The nanobody studied here covers a sheet of strands, parts of the neighbouring helices and the C-terminal tail of its target, a BolA family protein from Dictyostelia. All structures and outcomes below are computed, and none has been measured.

Target sequence: MVITTQILESRLKETFKDEKDKITIEDLSGGCGAKFQIIIGSDQFTGLGLLERHRLVNNLISDFMNDIHAVQLKTWTLSQYDEKIKQL

Starting nanobody: EVQLVESGGGLVQPGGSLRLSCAASGGTISNSLVGWFRQAPGKEREFVAAIDTKYDAPAYADSVKGRFTISADNSKNTAYLQMNSLKPEDTAVYYCAKPALGNRYDWGQGTLVTVSS

Computed backbone of the complex, before any changes:
Amino acid sequence: MVITTQILESRLKETFKDEKDKITIEDLSGGCGAKFQIIIGSDQFTGLGLLERHRLVNNLISDFMNDIHAVQLKTWTLSQYDEKIKQL
Amino acid sequence: EVQLVESGGGLVQPGGSLRLSCAASGGTISNSLVGWFRQAPGKEREFVAAIDTKYDAPAYADSVKGRFTISADNSKNTAYLQMNSLKPEDTAVYYCAKPALGNRYDWGQGTLVTVSS
């Protein structure tokens, strides 16, 4: 099964439903579905450390991970999103 | 791997304007972060502006806010930096960049902007 950015986004939107939430997913493998960067801005991360945030997201997409070679996660609160985008 | 090619640099008088372009190939700029950085002689490379192209969400360094505008045209696979009210301290080589795996960046070759009377 080739995993697309649309498949990943639809799965993540089941949990990140707030209209303020931001989900940006890039296929870094030229459309082959092997490597993704996933950026999520959401206040659901408030009070969670980095490992907890990554475990939350990984659990949501775990059934796709046998088909994906690499995922880079950026998991920010909404205020962190505004600041972290400056730090590319 | 994405290849980025900047263009639009040149010599301009203080108060003038230039528009820089960052054309991407081998990948797309849609649904991604794209940034502009600059490096003046003898200085470290510094952040100028970035945009989340999915949300058209720009961010700027304080030194350029109100004078520079970052944008993207997904249909042309190109990001832009409109630079107005240029000052001599804006003189630098300007680079566009996109994040890559491993907390690295794909960088363009750079385009020189010289602001001099």
């Amino acid at each position: 099964m080739v995993i697309t950015t649309q498949i990943l986004e639809s799965r993540l939107k089941e949990t990140f439903k707030d209209e303020k939430d931001k989900i940006t997913i890039e296929d870094l493998s030229g459309g082959c579905g092997a490597k993704f960067q996933i950026i999520i801005g959401s206040d659901q991360f408030t009070g969670l450390g980095l490992l907890e945030r990554h475990r939350l997201v990984n659990n949501l997409i775990s059934d796709f991970m046998n088909d994906i070679h690499a995922v880079q996660l950026k998991t920010w609160t909404l205020s962190q999103y505004d600041e972290k985008i400056k730090q590319l | 791997e994405v290849q980025l090619v900047e263009s639009g640099g040149g010599l301009v008088q203080p108060g003038g304007s230039l528009r820089l372009s960052c054309a991407a190939s081998g990948g797309t700029i849609s649904n991604s972060l794209v940034g502009w950085f600059r490096q003046a002689p003898g200085k470290e490379r510094e952040f100028v502006a970035a945009i989340d192209t999915k949300y058209d969400a720009p961010a700027y360094a304080d030194s350029v806010k109100g004078r520079f505008t970052i944008s993207a045209d997904n249909s042309k696979n190109t990001a832009y930096l409109q630079m107005n009210s240029l000052k001599p301290e804006d003189t630098a080589v300007y680079y566009c960049a996109k994040p890559a795996l491993g907390n690295r960046y794909d960088w363009g070759q750079g385009t020189l902007v010289t602001v001099s009377s």

Numbering runs sequentially along each chain, without an antibody scheme. Each candidate makes substitutions in the baseline, the best nanobody so far, and is compared with it.

Q: What does I51V+A100F do?

A: The pair is predicted to be harmless, so the baseline stays. Val51 gives up a marginal touch on target Ile85. Phe100 lies against target Leu28, but the backbone at binder positions 100 and 103 stops hydrogen bonding to target Gln72. Gain and loss may cancel.

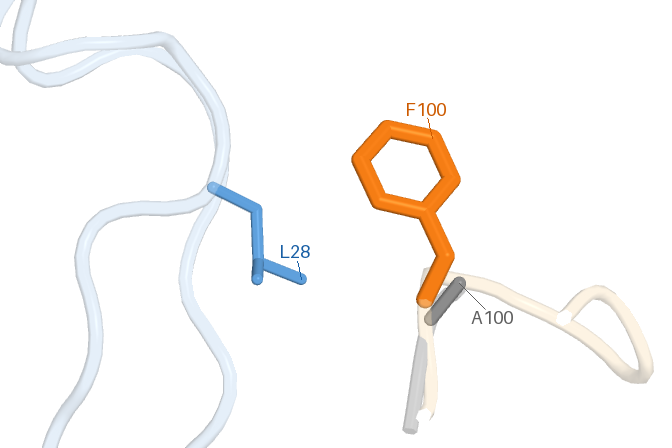
A100F beside target Leu28, with the old side chain gray, the new one orange and target residues blue. These views use one predicted model apiece and draw its polar contacts as dashes; the discussion ignores those that don't recur across predictions.

Q: How does A57I+P99V fare?

A: It scores level with the baseline and is not kept. The larger Ile57 reaches target Lys22 and Tyr81, while Val99 rests on target Leu88 as proline did. Binder Ser32 and Asn103 also gain hydrogen bonds, yet the additions bring no net benefit.

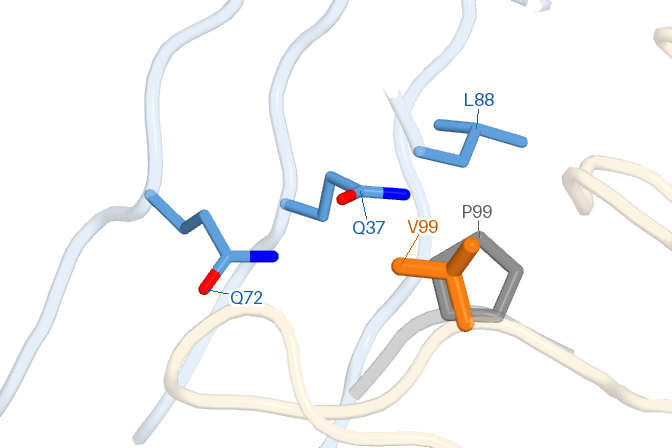
P99V with target Gln37, Gln72 and Leu88.

Q: What follows from S32T+A100R?

A: The modelled interface improves, and this becomes the baseline. Ser32 only leaned on target Glu26, whereas Thr32 hydrogen bonds to it, perhaps because its branched side chain steadies the hydroxyl. Arg100 just grazes target Gln37 and Gln72, losing alanine's backbone bond. Threonine looks the likelier contributor, though it is not tested alone.

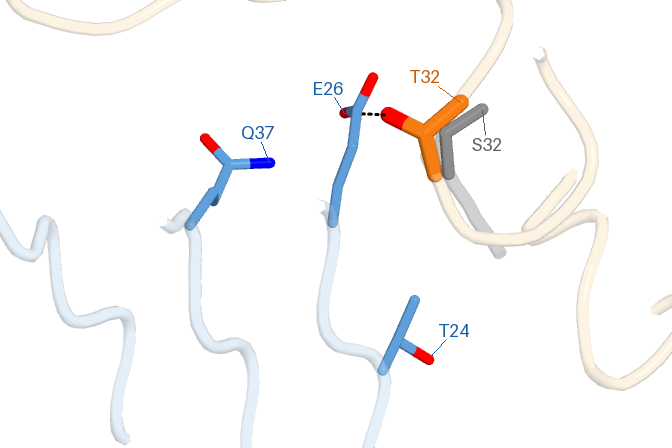
S32T with target Thr24, Glu26 and Gln37.

Q: Where does L33F+R100L land?

A: It comes out behind in the prediction. Phe33 keeps leucine's contacts with target Ile39 and Leu88 and adds Thr24, Tyr81 and Ile85, while Leu100 remains peripheral. However, binder Phe37 loses target Leu88, and binder Ala59 loses target Lys86. The ring may take room that its neighbours need.

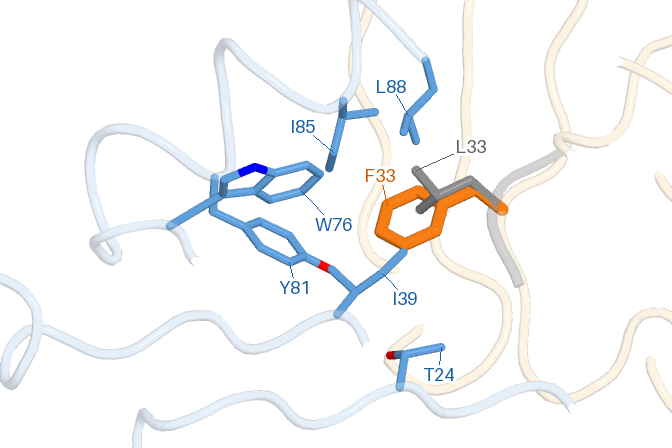
L33F among target Thr24, Ile39, Trp76, Tyr81, Ile85 and Leu88.

Q: What happens with D56S+Y105T?

A: This candidate scores far above the baseline and replaces it. Binder position 56 has no lasting target contact before or after. Tyr105 lay against target Leu88 and hydrogen bonded to its backbone, and Thr105 does neither, although binder Leu33 regains target Ile85. The contacts do not explain so large a gain.

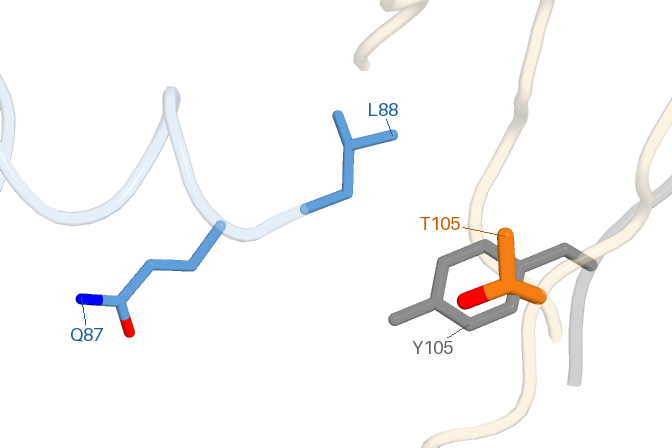
Y105T near target Gln87 and Leu88.

Q: What is the effect of T32S+G35D?

A: It is predicted to be very harmful, with no reliable bound arrangement. In the baseline, Thr32 bonds to target Glu26 and Gly35 sits just off target Leu88. Serine was tolerated in the starting design, so suspicion falls on Asp35, whose negative charge would face the tail's carbonyl oxygens.

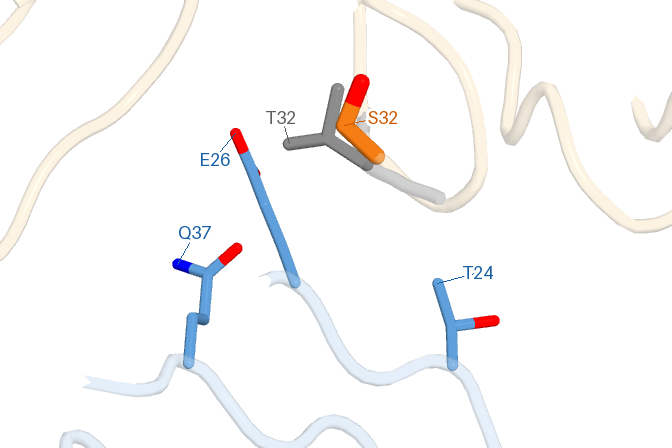
T32S with target Thr24, Glu26 and Gln37.

Q: How does G35L+D52F compare?

A: The modelled interface deteriorates sharply, and the nanobody cannot be placed with confidence. Phe52 cannot make the hydrogen bonds that Asp52 formed with target Thr24 and Tyr81, and Leu35 adds nonpolar bulk near the target's tail. Either could be responsible.

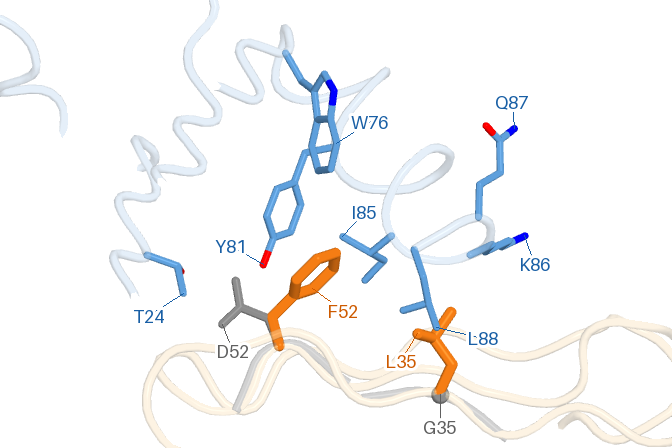
D52F and G35L laid onto the baseline pose, with target Thr24, Tyr81 and the tail around Leu88.

Q: What comes of G35R+R100T?

A: The pair is predicted to be helpful and is carried forward. Where glycine hardly met the target, Arg35 hydrogen bonds to the backbone of target Lys84, Ile85 and Gln87. Its guanidinium group suits the carbonyl oxygens exposed at a helix end, which plausibly explains the gain. Thr100 keeps a backbone bond to target Gln72 that Arg100 also makes in the outgoing baseline. Binder Leu33 shifts from target Leu88 to Trp76, and binder Thr105 now meets Leu88.

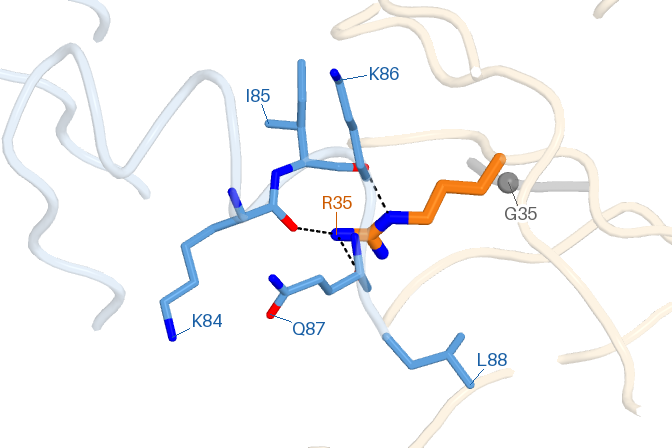
G35R with target Lys84 through Leu88.

Q: What does R35Q+A50W bring?

A: It falls far behind in the prediction, leaving no dependable model of the complex. Gln35 is shorter than arginine and uncharged, so it may miss the target's backbone. Trp50 puts a large ring where alanine brushed target Ile85 and may crowd it.

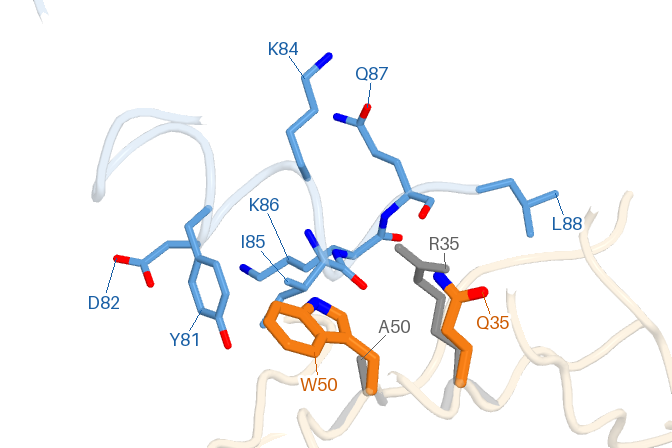
R35Q and A50W laid onto the baseline pose, with target Tyr81, Asp82 and Lys84 through Leu88.

Q: How does Y55M+T105I turn out?

A: The prediction is essentially unchanged, and the baseline stands. Met55 keeps tyrosine's contact with target Lys22, but both it and binder Lys54 lose the backbone bond to target Ile23. Ile105 rests on target Leu88 as threonine did. Both positions appear to allow some variation.

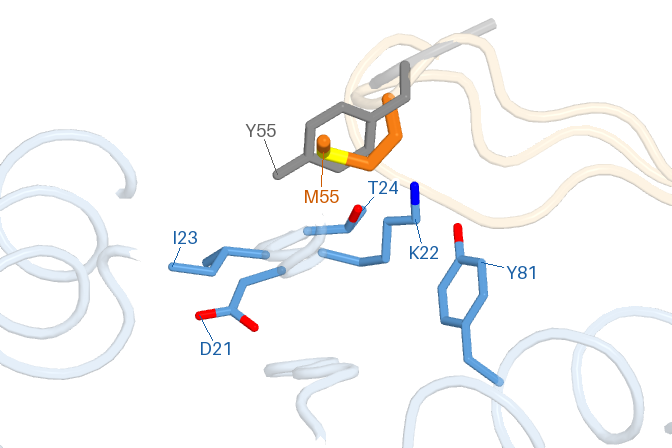
Y55M with target Asp21 through Thr24 and Tyr81.

Q: And N31K+T105I?

A: It scores below the baseline. Asn31 skimmed target Thr24, Ile25 and Glu26, whereas Lys31 hydrogen bonds to target Thr5. Ile105 again meets target Leu88, and binder Arg35 stops lying against target Gln87. Since T105I appeared in the harmless pair just before, Lys31 is the likelier cause despite its new bond.

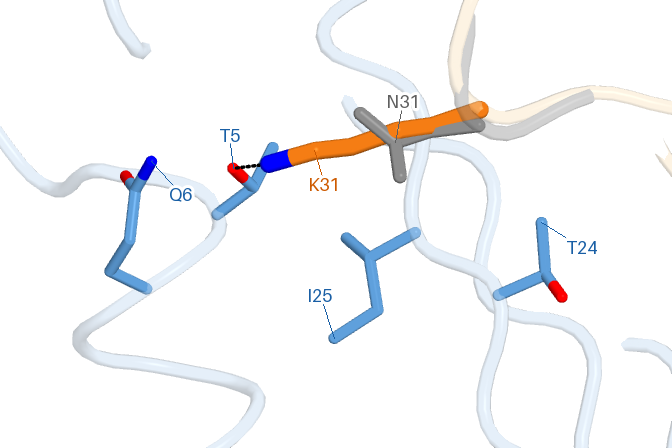
N31K with target Thr5, Gln6, Thr24 and Ile25.

Q: What results from K54N+K98H?

A: The modelled interface deteriorates greatly. Lys54 formed a salt bridge with target Glu9, and Lys98 with target Glu26. Asn54 keeps the contacts with target Ile23 and Thr24, and His98 hydrogen bonds to Glu26, but both bridges disappear. These acidic sites seem to prefer positive partners to merely polar ones.

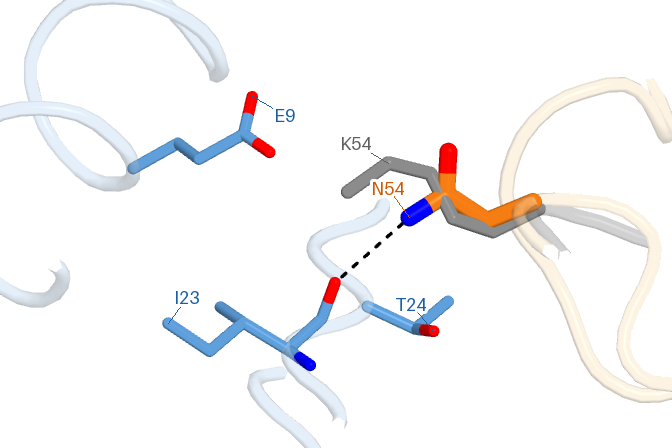
K54N with target Glu9, Ile23 and Thr24.

Q: How does R35K+Y55G perform?

A: It scores far below the baseline and yields no trustworthy placement. Binder Lys35 keeps the charge but lacks arginine's broad array of hydrogen bond donors for the target's backbone. Gly55 removes the side chain that covered target Lys22 and Ile23 and may loosen its loop. Their effects cannot be separated.

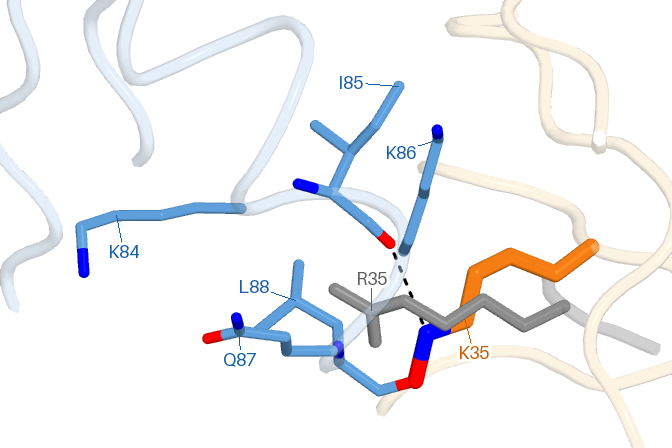
R35K with target Lys84 through Leu88.

Q: What about T32F+T105K?

A: This is predicted to be strongly harmful, and the binding arrangement becomes uncertain. Phe32 has no hydroxyl to offer target Glu26, and Lys105 brings a charge to where threonine met the nonpolar target Leu88. Both are plausible mismatches.

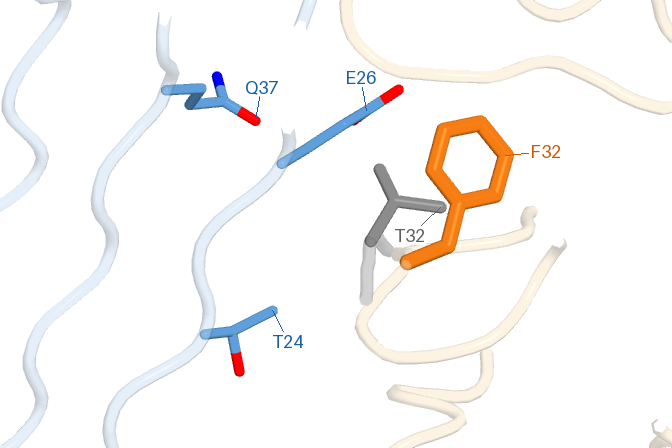
T32F with target Thr24, Glu26 and Gln37.

Q: Where does T32Y+Y55F end up?

A: It comes out far behind in the prediction, without a credible docked structure. Phe55 retains the ring that lay on target Lys22 and Ile23, and even methionine seemed acceptable there. That points to Tyr32, probably too large for threonine's place beside target Glu26.

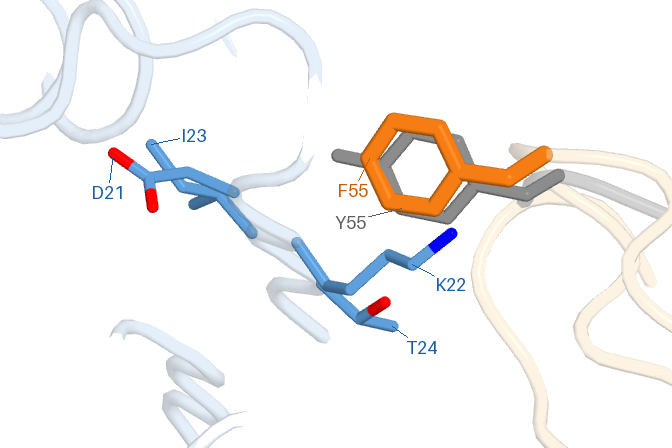
Y55F with target Asp21 through Thr24.

Q: What does R35W+A50S change?

A: The modelled interface deteriorates severely, and no convincing complex emerges. Ser50 is a small change near target Ile85. The likelier problem is Trp35, a rigid ring that cannot reproduce arginine's bonds to the backbone of the target's tail.

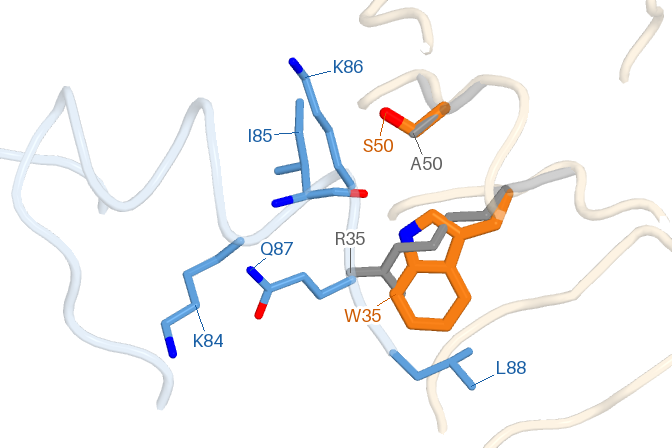
R35W and A50S laid onto the baseline pose, with target Lys84 through Leu88.

Q: What is the outcome of L33H+L101Q?

A: The candidate scores well below the baseline, by a large margin. His33 hydrogen bonds to target Tyr81 but loses leucine's contact with target Trp76. Gln101 bonds to target Lys35 but leaves target Leu28. Binder Arg35 also shifts its backbone bonds to target Lys86 and Leu88. The new polar contacts apparently repay neither the lost nonpolar cover nor that shift.

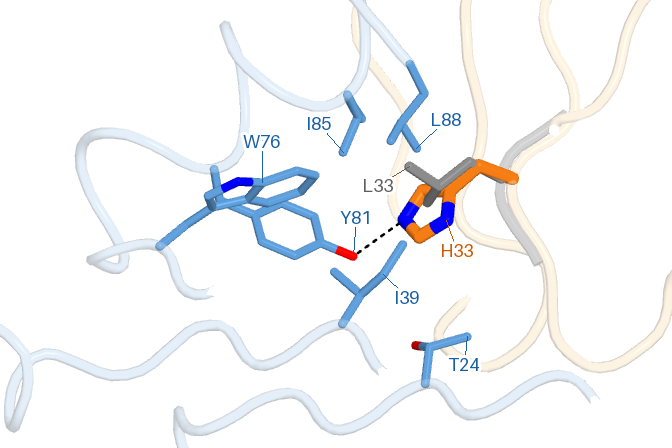
L33H among target Thr24, Ile39, Trp76, Tyr81, Ile85 and Leu88.

Q: How does A50G+K54S do?

A: It is predicted to be harmful. Gly50, like alanine, hardly reaches target Ile85, and binder Leu33 loses that residue. Ser54 hydrogen bonds to target Thr24 but gives up lysine's salt bridge to Glu9 and backbone bond to Ile23. As with asparagine there, the lost charge may matter.

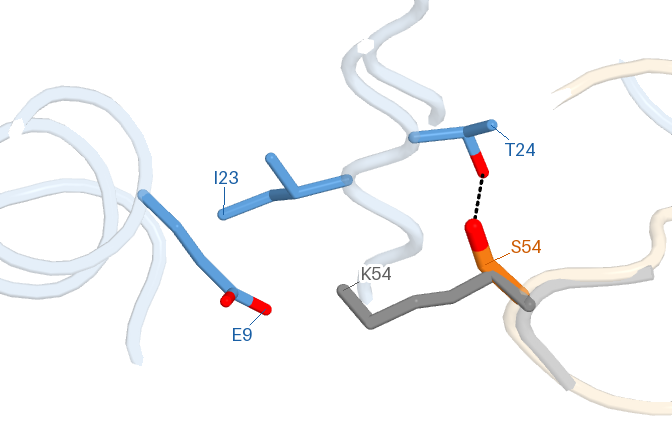
K54S with target Glu9, Ile23 and Thr24.

The best design overall is the one reached with G35R+R100T. It differs from the start by S32T+G35R+D56S+A100T+Y105T and scores far above it, with a confidently predicted interface.

Final nanobody: EVQLVESGGGLVQPGGSLRLSCAASGGTISNTLVRWFRQAPGKEREFVAAIDTKYSAPAYADSVKGRFTISADNSKNTAYLQMNSLKPEDTAVYYCAKPTLGNRTDWGQGTLVTVSS

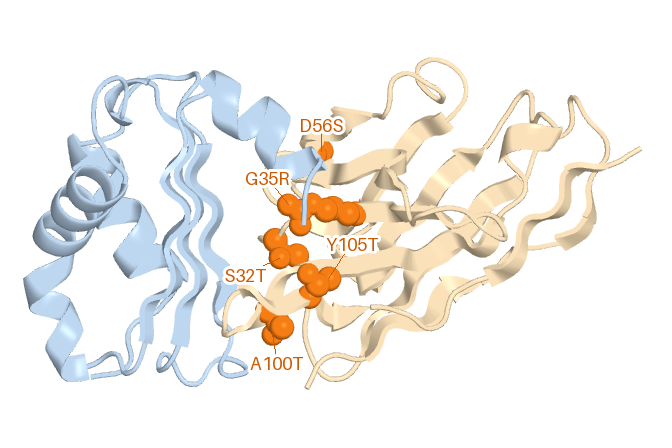
The whole final complex, with the target pale blue, the binder pale orange and side chains that differ from the start as orange spheres.

Because substitutions came in pairs, the preferences at single positions are inferences. The predictions favor positive charge opposite the target's acids, with binder Lys54 at Glu9 and binder Lys98 at Glu26. They also favor a small hydroxyl side chain, Thr32, beside target Glu26, and Asp52 bonded to target Thr24 and Tyr81. Binder Arg35 suits the exposed backbone from target Lys84 to Gln87.

Nonpolar patches appear to want nonpolar partners: binder Leu33 on target Ile39, Trp76 and Ile85, binder Leu101 on target Leu28, and framework Phe37 and Trp107 around target Leu88. The CDR3 backbone holds target Gln72, with some freedom in the side chain at binder position 100. Tyrosine or methionine serves at binder position 55, and threonine or isoleucine at 105.

The predictions argue against aromatic rings at binder positions 32, 33 and 35, replacing Arg35, removing the salt-bridging lysines, and exchanging the interface leucines for polar residues merely to gain hydrogen bonds.